The starting design was a 63-residue minibinder with two helices, and the predictions could not seat it with any confidence on its target, a restriction endonuclease subunit S from Helicobacter, or possibly one domain of that protein.

Target sequence: RGGYVRLELTEIKDSNFTPEQERQYRYIELANIGGNGNISTPTQDLGKNLPTRARRMVKEGDLIISSIEGSLNSCALITKEFDSCLVSTGFYVLKAKDINSETLLVLFKSRFFQEYLKKFPSGTILSAISKEELQNILIPKIDSNTQESIARHLQKSFKLRAKSKELLRAAKQRVEEEIVGGNTKVILES

Starting binder: MSEKTREERKEEEMREIFLKFMPIFFALYARMIEQGYSDEEIDEPDDRLADRRERAFDEVLSQ

Structure prediction before any mutation:
Amino acid sequence: RGGYVRLELTEIKDSNFTPEQERQYRYIELANIGGNGNISTPTQDLGKNLPTRARRMVKEGDLIISSIEGSLNSCALITKEFDSCLVSTGFYVLKAKDINSETLLVLFKSRFFQEYLKKFPSGTILSAISKEELQNILIPKIDSNTQESIARHLQKSFKLRAKSKELLRAAKQRVEEEIVGGNTKVILES
Amino acid sequence: MSEKTREERKEEEMREIFLKFMPIFFALYARMIEQGYSDEEIDEPDDRLADRRERAFDEVLSQ
């Protein structure tokens, strides 16, 4: 009784955003969602060139979850790097009461939770999960200190991943410039 | 309120098992963060705890 609560959403985005035809947007697709909840580089294009489903704008702190798979494994946290991106209307964009987005991400990404969903006796793991099914998920009460520790860890991890990705991109560009410029010197050893 | 079916009782038992292991999972996760383990190192204990939980579920389902 006192050990768990229903997942209660404080925010869920149901309305579409209409991209301006000649304005650049970054678009996050399902294929951009990594296994650890990282987001690979989004597609950037003019609003008129985006898929018709690219109609949901996200903000830093939002949790995005694919509504299509029913597993809840295709989920990610919108960090500052991805603020104001668009996602497909096939994603729920949400925040929950009493559990921060980082802790909820850890739950949804865990093998522990995913195996529970697959073994539920009703056989109700669907190809698409409804908002009602999300709100019927029971989660344990987790003290605020533990949630804050998880949040700090994940935010630090995502910042380090973003920095590592940028450093790798810059290194690859530098090598490519040396090759195109006719230089034979290889930078990879430094 | 109708009498519980065998399936409803199994569902309740599985939920109780899930909720028993959830606090243990988060406590372990938080402790490993505080001890400086990497993301990769933290994933291994999650797998072991999930395996123990899965066996407990299988016992309930085989009843």
């Amino acid at each position: 009784r006192g050990g768990y609560v229903r997942l209660e959403l404080t925010e869920i985005k149901d309305s579409n955003f209409t991209p301006e035809q000649e304005r650049q947007y970054r678009y996050i697709e399902l294929a951009n969602i990594g296994g650890n909840g990282n987001i690979s580089t989004p597609t950037q294009d003019l609003g008129k060139n985006l898929p018709t489903r690219a109609r949901r704008m996200v903000k830093e702190g939002d949790l995005i979850i694919s509504s299509i798979e029913g597993s809840l494994n295709s989920c990610a946290l919108i960090t500052k790097e991805f603020d104001s991106c668009l996602v497909s209307t096939g994603f729920y964009v949400l925040k929950a009461k009493d559990i921060n987005s980082e802790t909820l991400l850890v739950l949804f990404k865990s093998r522990f939770f995913q195996e529970y969903l697959k073994k539920f006796p009703s056989g109700t793991i669907l190809s698409a999960i409804s908002k009602e099914e999300l709100q019927n998920i029971l989660i344990p009460k987790i003290d605020s200190n533990t949630q804050e520790s998880i949040a700090r860890h994940l935010q630090k991890s995502f910042k380090l991943r973003a920095k590592s990705k940028e450093l790798l991109r810059a290194a690859k560009q530098r090598v490519e410039e040396e090759i195109v410029g006719g230089n034979t010197k290889v930078i990879l050893e430094s | 309120m109708s009498e519980k079916t065998r399936e409803e009782r199994k569902e309740e038992e599985m939920r109780e098992i899930f909720l028993k292991f959830m606090p243990i999972f988060f406590a372990l996760y938080a402790r490993m963060i505080e001890q400086g383990y990497s993301d990769e190192e933290i994933d291994e204990p999650d797998d072991r705890l999930a395996d123990r939980r899965e066996r407990a579920f299988d016992e309930v389902l085989s009843q």

Every structure and binding verdict here was computed from models, and none was measured. Each mutant was built on the running best and compared with it. All swaps were in the binder; Arg1, Tyr4 and every residue numbered above 100 belong to the target.

E16Q removed a negative charge from the binder's first helix, where Glu16 had no assignable contacts for want of a reliable pose. Once it was made, the binder was predicted to grip the target more tightly than the starting design did. Gln16 only grazed the target's Arg1, too little to explain the gain. The mutant became the running best.

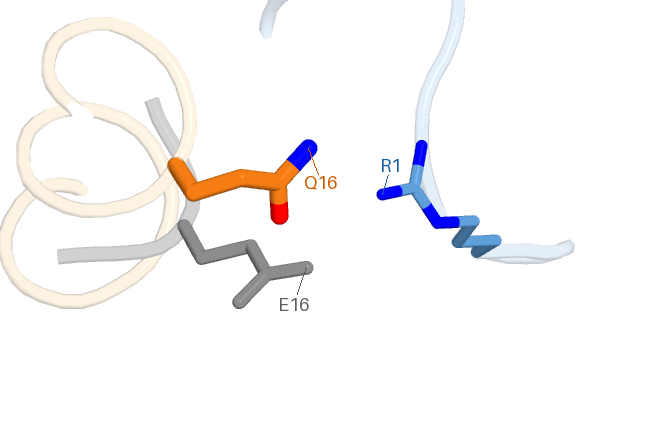
E16Q beside the target's Arg1, with the old side chain in gray, the new one in orange and target residues in blue. Each close-up shows one of several predicted models, with close polar atoms joined by dashes; the text follows the consensus of the predictions, so the two can differ.

E13L replaced a nearby glutamate that had no consistent contact with the target. Carrying it, the modelled complex appeared far less stable than the running best, and no dependable pose remained. The contacts offered no explanation, though a greasy side chain may have been unwelcome at a presumably exposed position. Glu13 stayed.

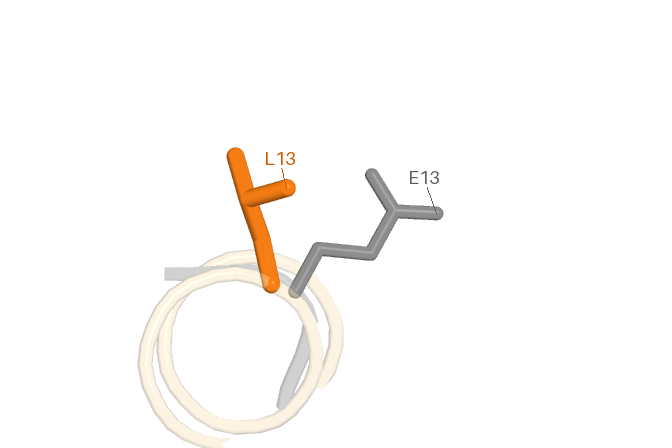
E13L laid onto the earlier design's pose, with no target residue close enough to draw.

P23G took out a first-helix proline that rested against the target's Pro140. Benchmarked against the running best, this variant ranked about equally for predicted binding. Gly23 hardly reached Pro140, and the binder's Phe18 traded Phe112 and Phe113 for Glu115 and Lys119. Losses and gains may have cancelled, and the swap was not kept.

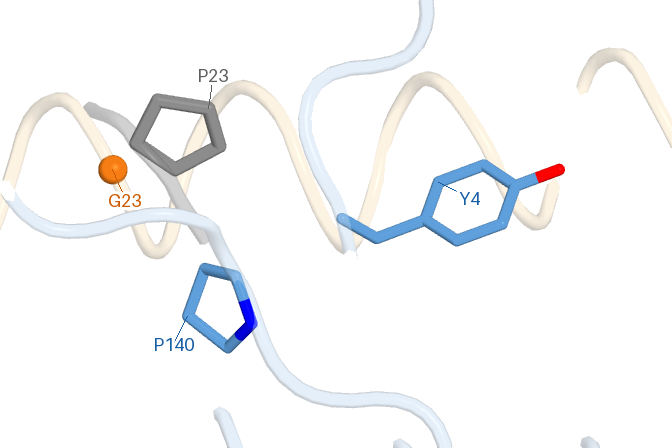
P23G with the target's Tyr4 and Pro140.

E54L changed a second-helix glutamate that formed a salt bridge with the target's Lys119 while lying close to the like-charged Glu115. With this swap, the predicted grip was much looser than that of the running best. The binder could no longer be placed reliably, suggesting that in this particular background the salt bridge was worth more than the repulsion cost. It was set aside.

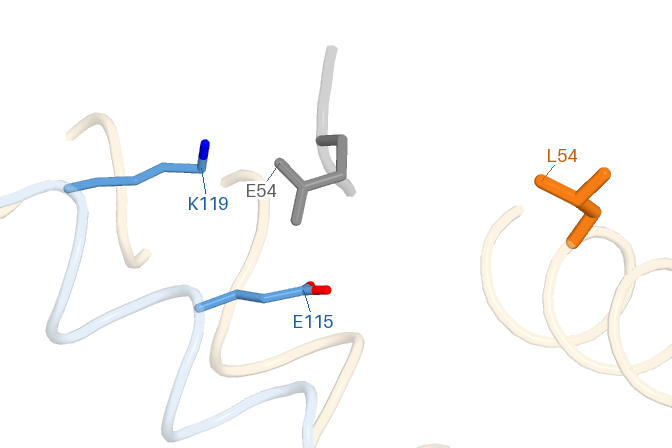
E54L laid onto the earlier design's pose, near the target's Glu115 and Lys119.

F18M+M22A+A30G trimmed three side chains on the first helix. Phe18 had lain against the target's Phe112, Phe113 and Tyr116, Met22 against Leu107, Phe112, Ile139 and Pro140, and Ala30 had just brushed Thr146. The computed complex appeared more stable than the running best. Met18 met Phe113, Tyr116 and Pro140, Ala22 kept Phe112 and Pro140, and Gly30 made no lasting contact. Less bulk may have let the helix settle differently on this hydrophobic patch, as the binder's Met14 now reached Tyr116 and Arg15 reached Phe120. No swap could be credited alone, and all three were carried forward.

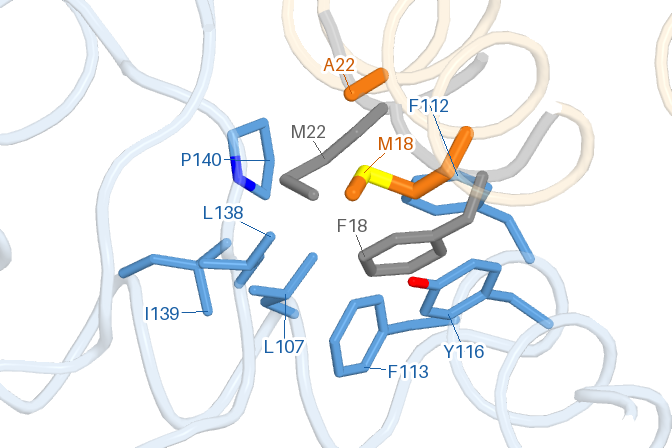
F18M and M22A among the target's Leu107, Phe112, Phe113, Tyr116 and Pro140.

F21Y+R53M altered both helices. Phe21 had no persistent target contact, whereas Arg53 leaned on the target's Phe112 and paired with Glu115. Against the running best, the variant ranked higher for predicted binding. Tyr21 was no more engaged than Phe21 had been, but Met53 lay across Phe112, Glu115 and Tyr116. The binder's Asp46 also gained a hydrogen bond to the backbone of Arg111, and Asp47 a salt bridge to its side chain. Better seating of the second helix plausibly outweighed the lost ion pair, although the swaps were not separated. Both were kept.

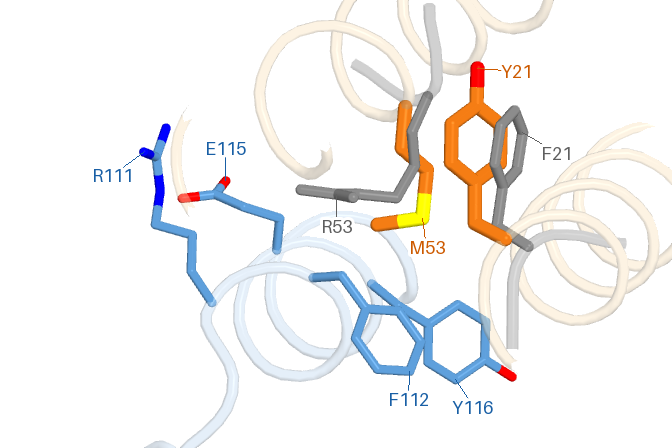
R53M and F21Y with the target's Arg111, Phe112, Glu115 and Tyr116.

Y29M exchanged a first-helix ring that sat against the target's Val106 and Ile150. Once it was made, the binder was expected to hold on about as tightly as the running best did. Met29 touched the same partners, so this aliphatic spot seemed to accept a sizeable hydrophobic group whether aromatic or not. Tyr29 was retained.

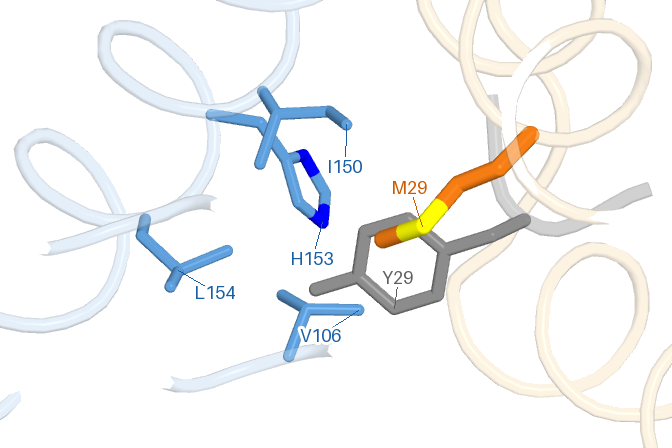
Y29M facing the target's Val106, Ile150, His153 and Leu154.

D46E added a methylene to the second-helix aspartate that nestled against the target's Arg111 and hydrogen-bonded to its backbone. Carrying it, the predicted complex appeared more stable than the running best. Glu46 now lay on Phe112, as did the binder's Tyr21, while Met18 and Ala22 drew away from that ring. Further off, the binder's Glu11 gained a hydrogen bond to the backbone of Ser122. The benefit probably came from this wider readjustment, and Glu46 was adopted.

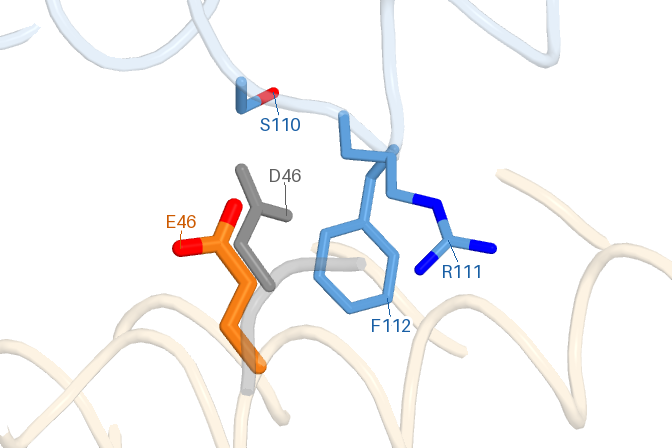
D46E next to the target's Ser110, Arg111 and Phe112.

L61F enlarged a leucine near the end of the second helix that only skimmed the target's Lys119 and Pro121. Set beside the running best, the variant ranked lower for predicted binding. Phe61 did press against Lys119, but the binder's Glu11 lost a hydrogen bond to Ser122 and Met14 left Pro121. The larger ring may have pushed the neighbouring first helix off that edge of the site. Leu61 remained.

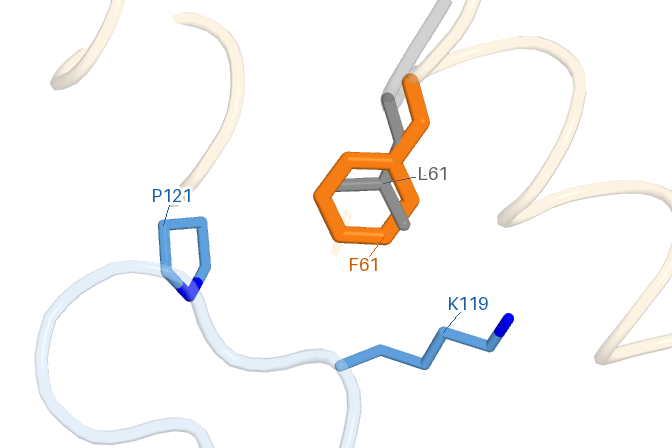
L61F near the target's Lys119 and Pro121.

M18V shortened the binder methionine that reached the target's Phe113 and Tyr116. With valine there, the binder was predicted to grip far more loosely than the running best did, and it had no well-defined pose. Both phenylalanine and methionine had reached these rings, so valine was probably too short, and its branching close to the backbone is also less comfortable in a helix. Met18 was left in place.

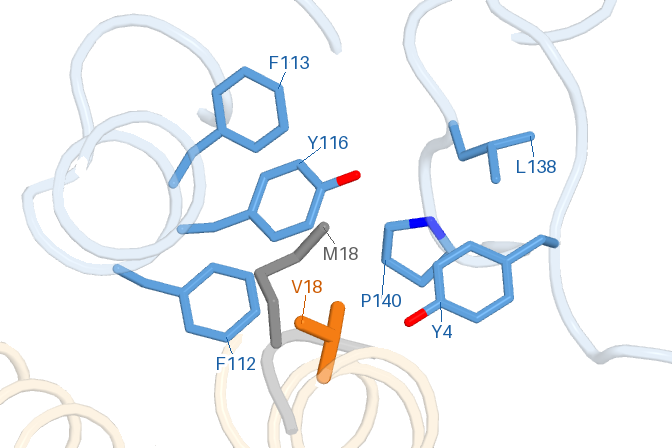
M18V with the target's Phe112, Phe113, Tyr116 and neighbouring residues.

Y21L removed the binder ring that had come to rest on the target's Phe112. Carrying this swap, the modelled complex appeared much less stable than the running best. Again no trustworthy pose emerged. Since designs with phenylalanine or tyrosine here had docked, the position seemed to need an aromatic shape, perhaps to support the binder's own fold as well as to meet Phe112. Tyr21 stayed.

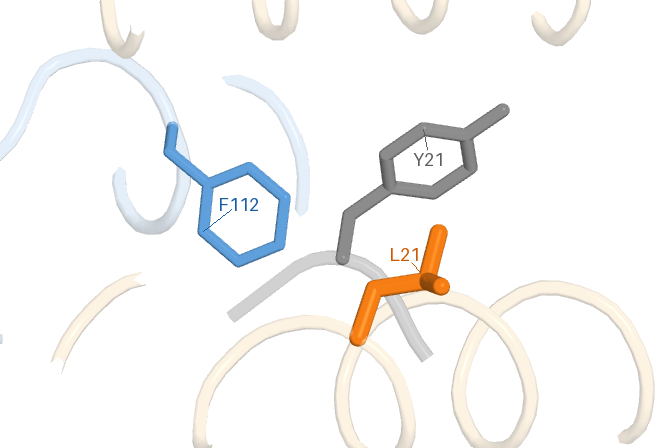
Y21L beside the target's Phe112.

R15Q neutralized a first-helix arginine that lay along the target's Leu138. Benchmarked against the running best, the variant ranked higher for predicted binding. Gln15 kept Leu138 and added Tyr116, which the binder's Met14 also regained. A shorter, uncharged side chain was likely easier to tuck against this largely nonpolar surface. This became the running best.

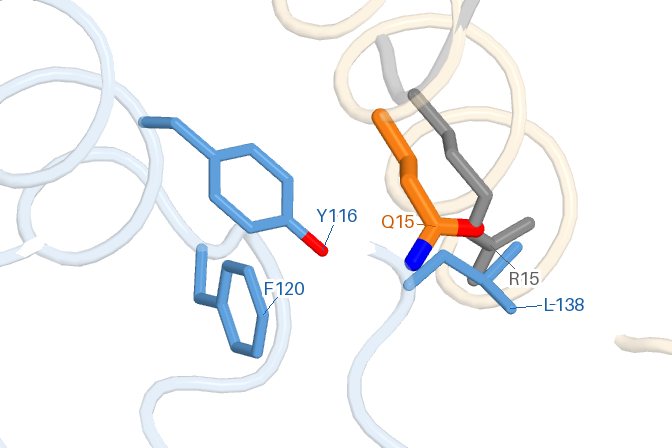
R15Q with the target's Tyr116, Phe120 and Leu138.

E11T+L19M+P23V ran along the first helix. Glu11 had touched the target's Phe120 and Pro121 and hydrogen-bonded to Ser122, Leu19 had sat among Tyr4, Leu138, Ile139 and Pro140, and Pro23 had rested on Pro140. Once these were made, the predicted grip was about as tight as that of the running best. Thr11 kept only Phe120, Met19 preserved all of the leucine's partners, and Val23 lightly brushed Pro140 and Lys141. The Ser122 hydrogen bonds thus looked dispensable, unless other changes compensated. None of the swaps was kept.

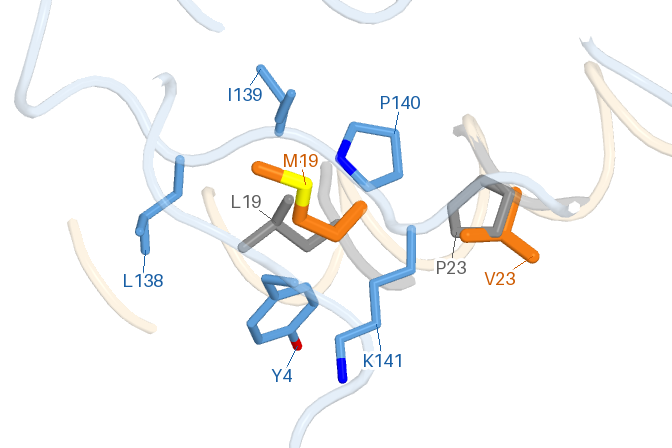
L19M and P23V with the target's Tyr4, Leu138, Ile139, Pro140 and Lys141.

L49M+D58S changed the second helix, where Leu49 lay against the target's Phe112 and Asp58 formed a salt bridge with Lys119. The computed complex appeared far less stable than the running best. Met49 still met Phe112, but Ser58 had no regular partner, and the binder's Met14 and Gln15 both slipped off Tyr116. The lost charge, the more flexible methionine or both could have shifted the helices. The pair was discarded.

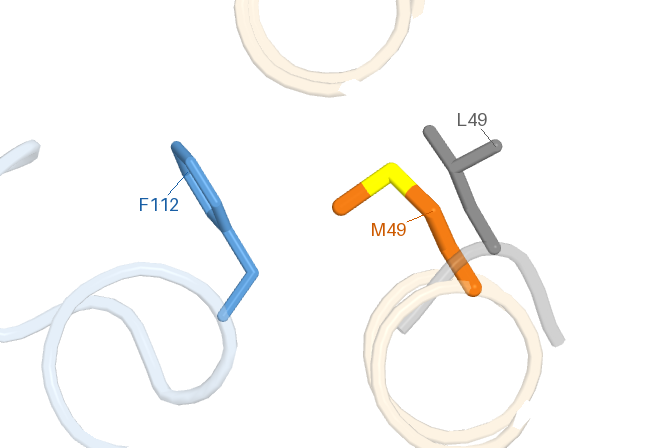
L49M against the target's Phe112.

P23G+F26L+E54L combined two earlier swaps with a new one. Pro23 had rested on the target's Pro140, and Phe26 on Thr103, Val106, Leu107, Ile142 and Ile150. Glu54 by now paired with Arg111, while still crowding the like-charged Glu115. Against the running best, the variant ranked higher for predicted binding, and all three swaps were kept. Gly23 grazed Pro140 and Ile142, Leu26 held Val106, Leu107 and Ile142, and Leu54 lay against Glu115 without the repulsion. The binder's Glu46 gained a hydrogen bond to the backbone of Arg111, while Asp58 lost its salt bridge with Lys119, which was evidently not essential here. E54L had been very damaging on its own earlier; perhaps the second helix now had enough other support to spare that charge, though the credit could not be divided.

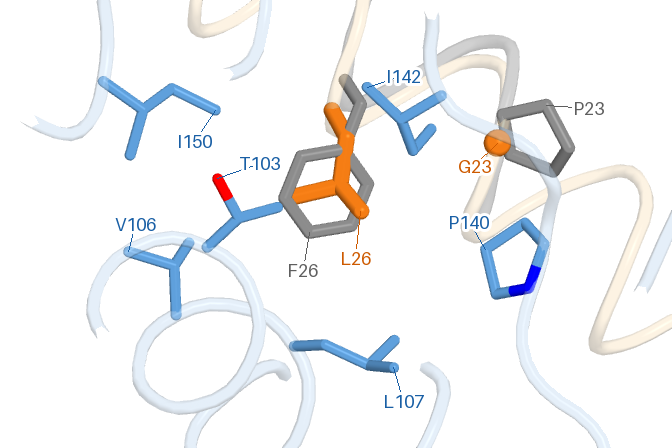
F26L and P23G with the target's Thr103, Val106, Leu107, Pro140, Ile142 and Ile150.

That mutant was the overall best, with a confidently modelled interface and predicted binding far better than at the start. It carried R15Q+E16Q+F18M+F21Y+M22A+P23G+F26L+A30G+D46E+R53M+E54L.

Final binder: MSEKTREERKEEEMQQIMLKYAGIFLALYGRMIEQGYSDEEIDEPEDRLADRMLRAFDEVLSQ

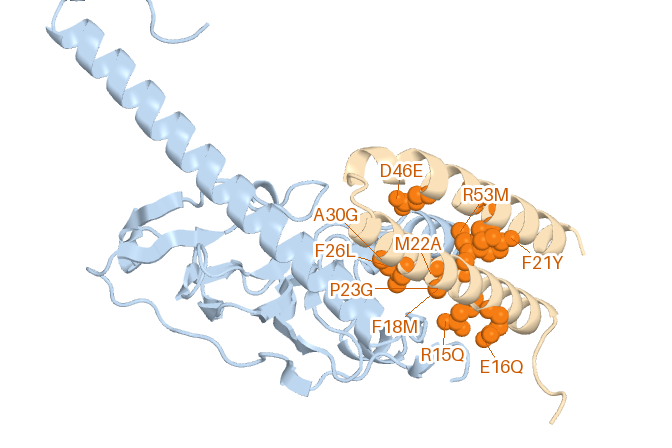
The final complex, with the target in pale blue, the binder in pale orange and the side chains that differ from the start as orange spheres.

The predictions favored a binder that covered the target's hydrophobic surface around Phe112, Phe113 and Tyr116. On the binder, that meant a long nonpolar side chain at 18, an aromatic ring at 21 and a neutral glutamine at 15, with Phe25, Leu49, Ala50 and Met53 also gathered on Phe112 and Phe57 on Tyr116. Leucine or methionine at 19 suited the patch formed by Tyr4 and Leu138 to Pro140, while Leu26 and tyrosine or methionine at 29 covered the region around Val106. Glutamine was preferred to glutamate at 16, and small residues at 22, 23 and 30 came with favorable combinations.

Around this core, the best model placed the binder's acidic Glu46, Asp47 and Asp51 at the target's Arg111, Glu34 at Arg152 and Asp39 at His153. The predictions argued against valine at 18, leucine at 13 or 21, phenylalanine at 61, and methionine at 49 together with serine at 58. Leucine at 54 was favored only in company, once the surrounding interface had been remodelled.